The starting design is a 112-residue nanobody (VHH), modelled against a transcriptional repressor from Actinomycetota, possibly just one domain of that protein.

Target: MPRAVPSAAVDEIIDVLRAAGERITTAKRALVSELLGSTAHVTAEELIERVQKVHPDVNKSTIYRILHSLEAHGIVEHVHLGHSAAVYHLSGKTHHHLVCESCGRVQEVPEATLAAIARKLRHDFGFSANLRHFAISGHCETCG

Starting nanobody: EVQLVESGGGLVQAGGSLRLSCVASGIIISRAALAWYRQPPGNERDWVATIIGGLTIYADSVKGRFTVSRDNAKNTLYLQMNSLEPEDTATYYCWDLVNKIWGQGTLVTVSS

Predicted complex (target, then binder):
Amino acid sequence: MPRAVPSAAVDEIIDVLRAAGERITTAKRALVSELLGSTAHVTAEELIERVQKVHPDVNKSTIYRILHSLEAHGIVEHVHLGHSAAVYHLSGKTHHHLVCESCGRVQEVPEATLAAIARKLRHDFGFSANLRHFAISGHCETCG
Amino acid sequence: EVQLVESGGGLVQAGGSLRLSCVASGIIISRAALAWYRQPPGNERDWVATIIGGLTIYADSVKGRFTVSRDNAKNTLYLQMNSLEPEDTATYYCWDLVNKIWGQGTLVTVSS
């Protein structure tokens, strides 16, 4: 029998919020669903667009309010990548990114790849780098 | 790469206690959204508990008997199981909700 993948991961997060005393709205459920379904970082504008496609009467101030609440609970984090708008993700995603300054493309880098960099900084400079919340700016192959 | 490795399962008499461990690599336990599930022999996997941020919730069947905790220094999630009953017999799994990764499971057998 294959291992069951919980199709209701949205429900697990919603149940946690409800237990914390949060009122569960259609907008809140939709936003959590979009965050959980994202494989990468998303901007607030992207989240607003995606939620409003299904629920057109949800205003953007509501979306920002929900994001702030999820951050307060430690469920969501945001980062600023270069000069772009803040991007949001569920806590527990990797924070190691390559950011193209030209097109804004973000590429995730596995922690193991960055471990060699941290080791070299420690070896060559005696510097113990904290790369958990690190973004490296540059230019992707296309933008050269 | 995210990996979750459960341990601490075994045979225990009804009314006894057992502590399960889920050691994580590739994620930071203090920031992770994690859950415990269990699969009784021949049955589907059942939800046990979920911890996200500073919040923890439990299935009604284990509330008051089971406790989830973290040890950030060891990057480990624990499930303390007290007042064990034969129906708690199952393979217990650690689940990362965000990265969608299961551990291999650890078997708990509760004898009457």

Numbering runs sequentially along each chain, not by an antibody scheme. The binder's CDR2 lays Thr50, Ile52, Leu55 and Ile57 around the target's helical Val16. In CDR1, Arg31 forms a salt bridge with target Glu77 and a backbone hydrogen bond with target Gly92. CDR3 reaches target Glu12, Leu90 and Lys93, while framework Tyr37 and Trp102 rest on target Pro6.

All structures and binding effects here are computed and would need experiments to confirm them. Each trial edits the baseline, the best binder so far.

## Trial 1: positions 50 and 98

Is binding tighter or looser with valine in place of Thr50 and asparagine in place of Val98?

Result: Looser, by prediction. The variant has no reliable pose. Thr50 packs on target Val16, and Val98 on target Leu90 and Lys93. Polar asparagine may suit that leucine poorly, though either edit could be responsible.

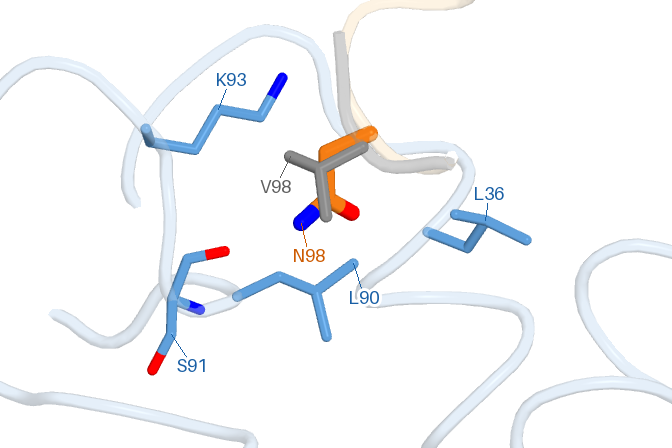
Asparagine in place of Val98, overlaid on the baseline pose near target Leu90 and Lys93, with the old side chain gray, the new orange and target residues blue. Only one of the repeated predictions is pictured each time, with dashes for its possible hydrogen bonds; a bond that most other predictions lack is treated as absent in the text.

## Trial 2: positions 54 and 97

How do asparagine in place of Gly54 and threonine in place of Leu97 change binding?

Result: They leave predicted binding about as is. Gly54 only grazes target His73, whereas asparagine packs on it and hydrogen-bonds to the target backbone there and at Ala72. Thr97 trades packing on target Glu12 for a hydrogen bond and touches target Ala9, but binder Tyr37 stops packing on Glu12. Gains and losses may cancel, and the baseline stays.

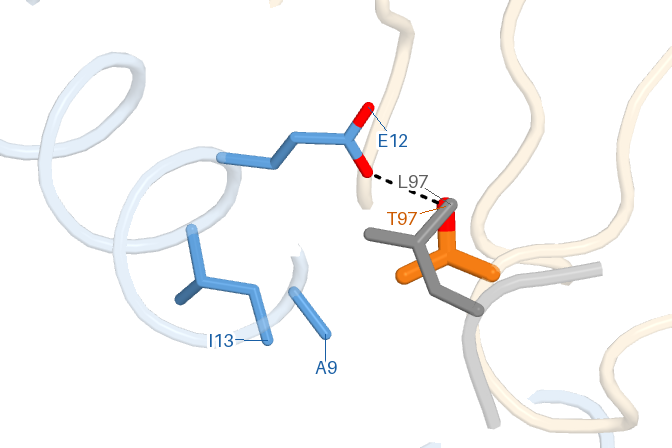
Threonine in place of Leu97, beside target Ala9, Glu12 and Ile13.

## Trial 3: positions 31 and 53

With threonine in place of Arg31 and leucine in place of Gly53, does the binder hold on more tightly?

Result: Seemingly not; its predicted grip loosens greatly. No credible pose emerges. Threonine cannot reproduce the salt bridge to target Glu77, and leucine adds bulk where glycine skims target His73 and Gly74.

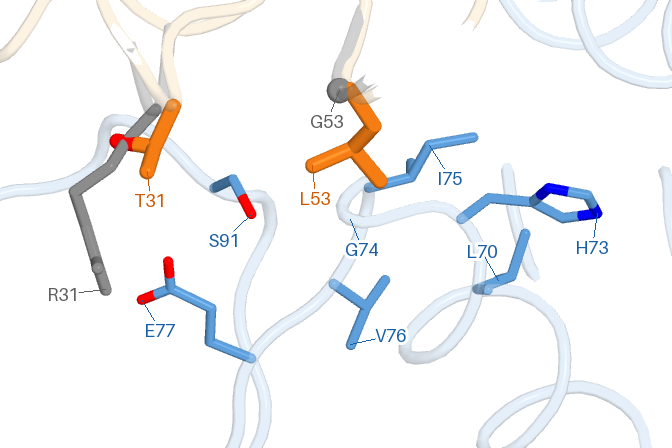
Threonine in place of Arg31 and leucine in place of Gly53, overlaid on the baseline pose near target His73, Gly74 and Glu77.

## Trial 4: positions 32 and 97

True or false: leucine in place of Ala32 and isoleucine in place of Leu97 change binding very little?

Result: False; predicted binding deteriorates. The pose becomes uncertain. Ala32 just brushes target Gly92, so leucine may lack room, while isoleucine's earlier branch could disturb the packing on target Glu12.

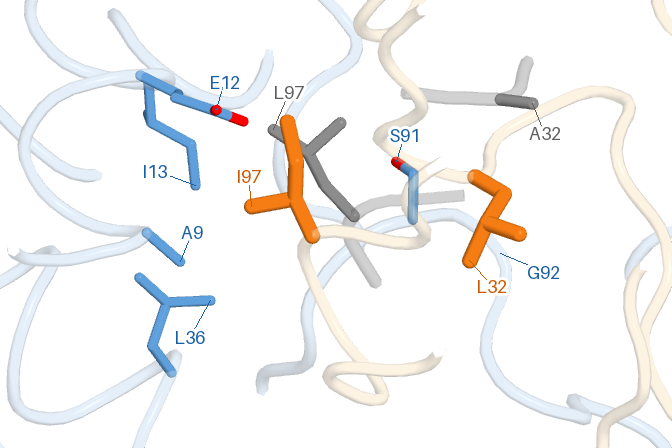
Isoleucine in place of Leu97 and leucine in place of Ala32, near target Glu12 and Gly92.

## Trial 5: positions 28 and 53

Do glutamine in place of Ile28 and aspartate in place of Gly53 reduce binding?

Result: Yes, the modelled reduction is large. There is no dependable pose. Ile28 hardly meets target Arg132, so suspicion falls more on aspartate, which may force a charge against the target near Gly74.

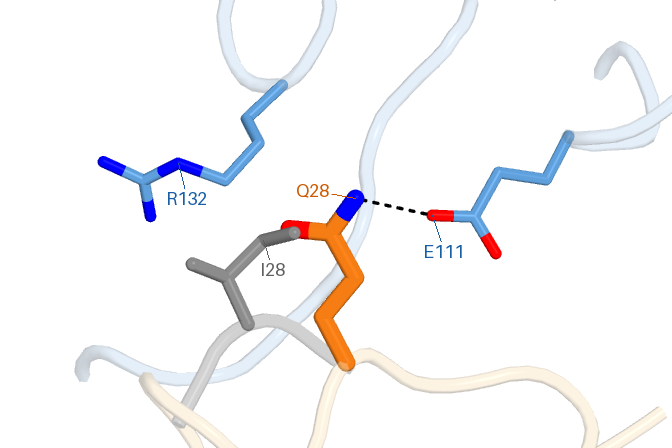
Glutamine in place of Ile28, near target Glu111 and Arg132.

## Trial 6: positions 53 and 55

Is binding tighter or looser with glutamine in place of Gly53 and aspartate in place of Leu55?

Result: Much looser, as computed. The binder finds no convincing placement. Leu55 covers target Val16, Ala20 and His73, a largely nonpolar patch where a carboxylate is probably unwelcome, and position 53 again acquires a side chain.

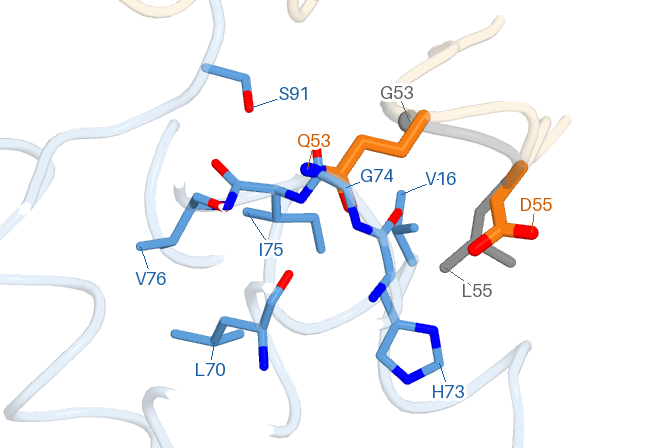
Aspartate in place of Leu55 and glutamine in place of Gly53, overlaid on the baseline pose near target Val16, His73 and Gly74.

## Trial 7: positions 55 and 97

What do isoleucine in place of Leu55 and phenylalanine in place of Leu97 do to binding?

Result: They erode predicted binding. No trustworthy pose results. Both edits stay hydrophobic, so shape may be the difficulty, whether against target Val16 or target Glu12.

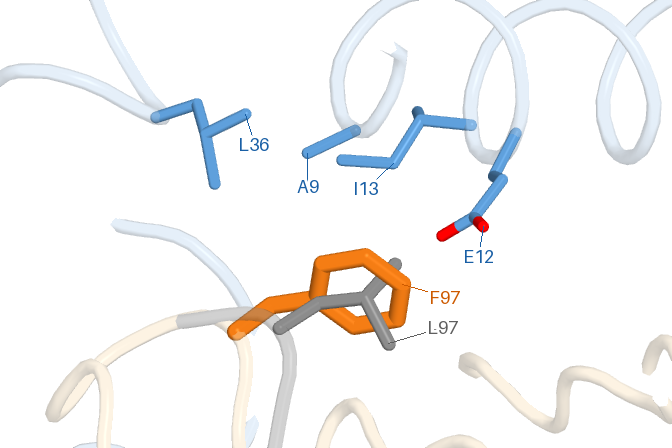
Phenylalanine in place of Leu97, near target Ala9, Glu12 and Ile13.

## Trial 8: positions 53 and 97

Does a variant with leucine in place of Gly53 and tyrosine in place of Leu97 hold on more tightly?

Result: Seemingly not; its modelled grip is far looser. The pose is again unresolved. Tyrosine may crowd target Glu12, but leucine at 53 also features in trial 3's large drop.

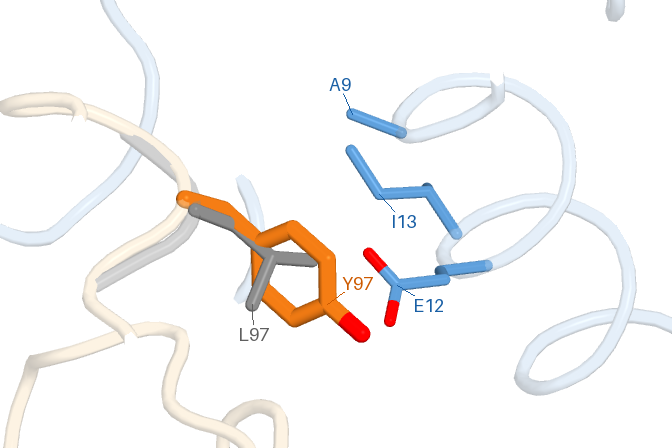
Tyrosine in place of Leu97, overlaid on the baseline pose near target Ala9, Glu12 and Ile13.

## Trial 9: positions 54 and 100

True or false: arginine in place of both Gly54 and Lys100 changes binding very little?

Result: False; predicted binding improves. Arg54 packs on target His73 and hydrogen-bonds to the backbone of Glu71, Ala72 and His73, a helix end whose carbonyls should welcome a positive group. Lys100 only grazes target Leu36, but Arg100 packs on target Ala9 and forms a salt bridge with Glu12.

The pose shifts: binder Ile57 moves from target Asp15 to Ala19, while binder Tyr37 and Val98 stop packing on target Glu12 and Leu90, respectively. Both arginines enter the baseline.

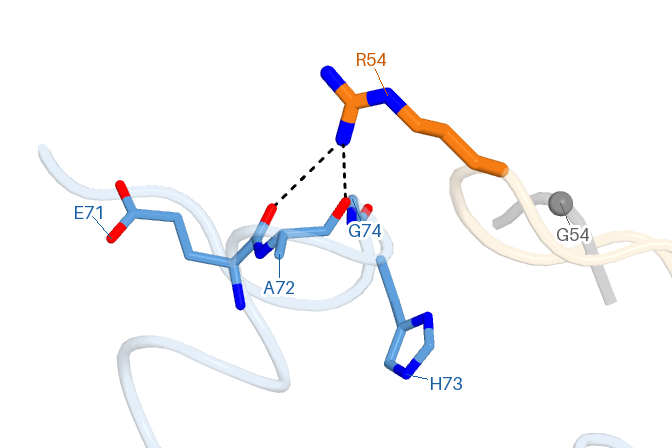
Arginine in place of Gly54, beside target Glu71, Ala72 and His73.

## Trial 10: positions 26 and 28

Do tyrosine in place of Gly26 and aspartate in place of Ile28 reduce binding?

Result: No, they increase it in the prediction. Their own contacts hardly explain why. Gly26 skims target Glu111, and tyrosine merely brushes it, Thr94 and Arg132. Position 28 gives up the packing it now has on Arg132 and grazes target His133. The benefit may be indirect, since binder Arg31 gains a hydrogen bond involving the backbone at target Ser91, and binder Val98 returns to target Leu90. Both edits carry forward.

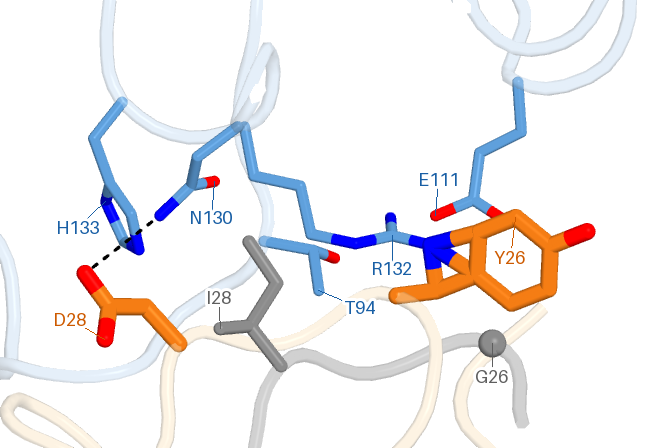
Aspartate in place of Ile28 and tyrosine in place of Gly26, near target Thr94, Glu111, Arg132 and His133.

## Trial 11: positions 53 and 99

Is binding tighter or looser with isoleucine in place of Gly53 and arginine in place of Asn99?

Result: Far looser, by prediction. No firm pose appears. Isoleucine may crowd target His73 through Ile75, and long arginine may miss the hydrogen bond Asn99 makes to the backbone of target Gly92.

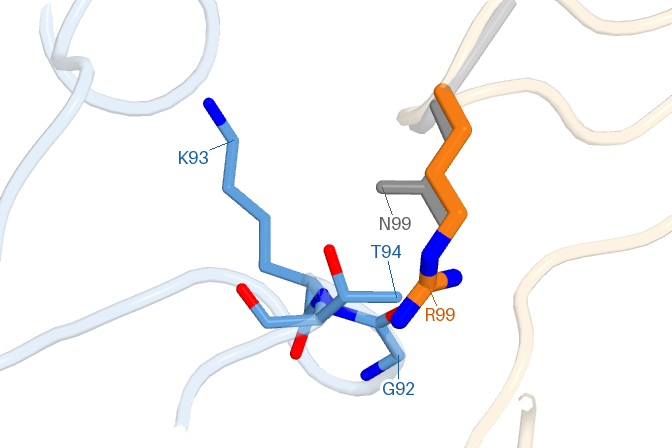
Arginine in place of Asn99, overlaid on the baseline pose near target Gly92, Lys93 and Thr94.

## Trial 12: positions 55 and 99

How do phenylalanine in place of Leu55 and serine in place of Asn99 change binding?

Result: They sharply erode computed binding. The binder's placement is unclear. Serine may be too short to reach target Gly92, or phenylalanine may fit poorly against target Val16, Ala20 and His73.

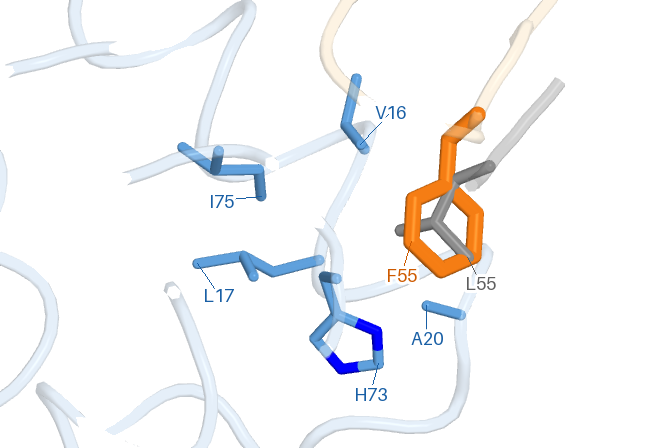
Phenylalanine in place of Leu55, near target Val16, Ala20 and His73.

## Trial 13: positions 32 and 35

With threonine in place of Ala32 and leucine in place of Ala35, does the binder hold on more tightly?

Result: Seemingly not; its predicted grip weakens greatly. Thr32 and Leu35 turn glancing contacts into packing on target Gly92 and Glu12, respectively, and binder Leu97 gains target Ala9. Yet binder Arg31 and Tyr37 lose their hydrogen bonds to target Ser91 and Glu12. Added bulk seems to displace polar contacts.

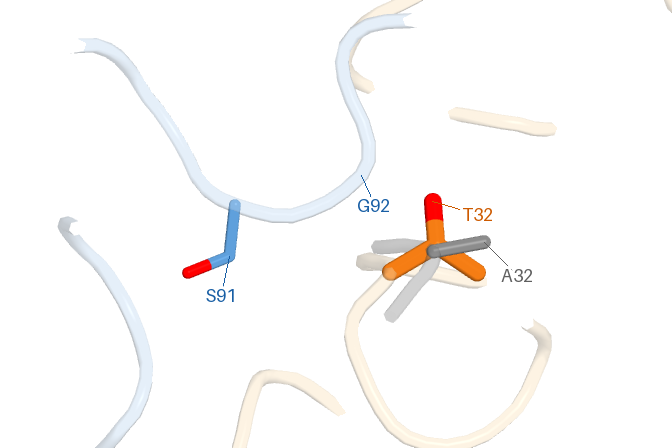
Threonine in place of Ala32, beside target Ser91 and Gly92.

## Trial 14: positions 52 and 98

True or false: leucine in place of Ile52 and isoleucine in place of Val98 change binding very little?

Result: False; modelled binding improves. Leu52 keeps the same target partners, Ile13, Val16 and Ile75. Ile98 retains target Leu90 and Lys93 and adds Gly92, perhaps filling the space better. Binder Arg100 gains salt bridging to target Glu12, and binder Arg31 swaps its hydrogen bond at target Ser91 for packing. The baseline takes both edits.

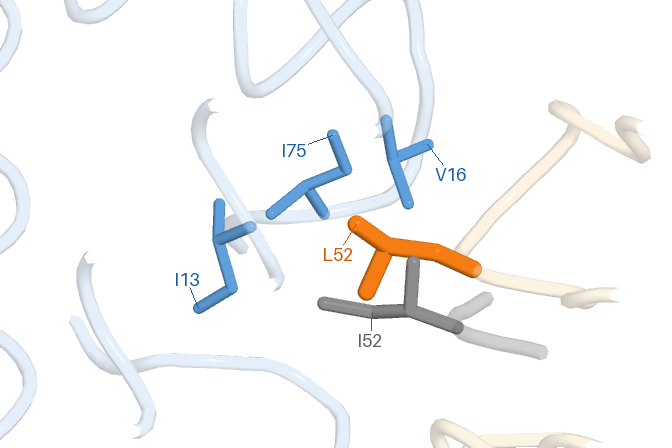
Leucine in place of Ile52, against target Ile13, Val16 and Ile75.

## Trial 15: positions 52 and 54

Do isoleucine in place of Leu52 and alanine in place of Arg54 reduce binding?

Result: Yes, they reduce predicted binding. Position 52 keeps its partners. Alanine preserves the backbone hydrogen bond with target His73 but loses the packing there and the bond to target Ala72, a plausible cause, although the reversal at 52 may contribute.

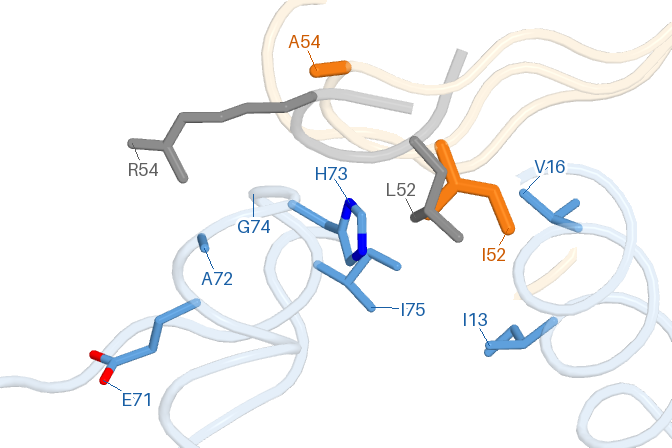
Isoleucine in place of Leu52 and alanine in place of Arg54, near target Val16, Ala72, His73 and Ile75.

## Trial 16: positions 54 and 55

Is binding tighter or looser with asparagine in place of Arg54 and tyrosine in place of Leu55?

Result: Neither, really, as predicted. Asn54 keeps its contacts with target His73 but drops Ala72. Tyr55 leaves target Val16, retains Ala20 and His73, adds Leu17, Glu22 and Ile75, and hydrogen-bonds to Glu22 and His73, so a ring can fit here. Binder Trp95 gains target Val5, while binder Leu52 loses target Ile13. The exchanges seem to balance, and the baseline stands.

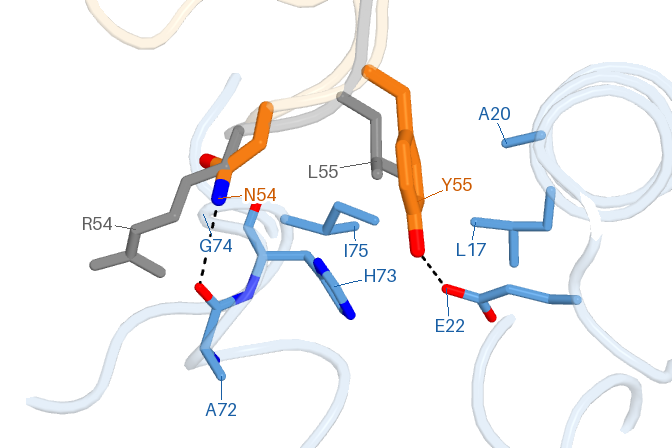
Tyrosine in place of Leu55 and asparagine in place of Arg54, near target Leu17, Glu22, Ala72 and His73.

## What this target wants

The best design comes from trial 14 and carries Tyr26, Asp28, Leu52, Arg54, Ile98 and Arg100. Its predicted binding is far better than the starting design's, with moderate confidence in the interface.

Final nanobody: EVQLVESGGGLVQAGGSLRLSCVASYIDISRAALAWYRQPPGNERDWVATILGRLTIYADSVKGRFTVSRDNAKNTLYLQMNSLEPEDTATYYCWDLINRIWGQGTLVTVSS

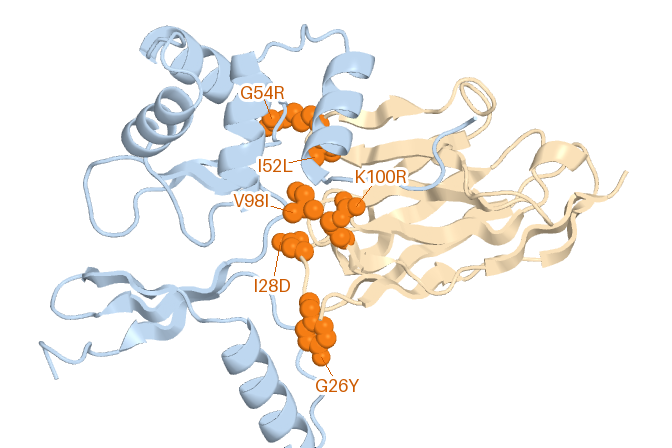
The final complex, with the target pale blue, the binder pale orange and side chains that differ from the start as orange spheres.

Because every trial pairs edits, individual preferences remain inferences. The predictions favor hydrophobic side chains at binder positions 52, 55 and 57 around target Val16, and at 98 against target Leu90. They favor arginine at 31 for target Glu77, at 100 for target Glu12, and at 54 for the backbone around target Ala72. Leu97 and Asn99 are worth keeping.

They disfavor extra bulk at binder positions 32 and 35, negative charge at 55 and rings at 97. Above all, they favor leaving Gly53 alone, since every variant with a side chain there fares far worse.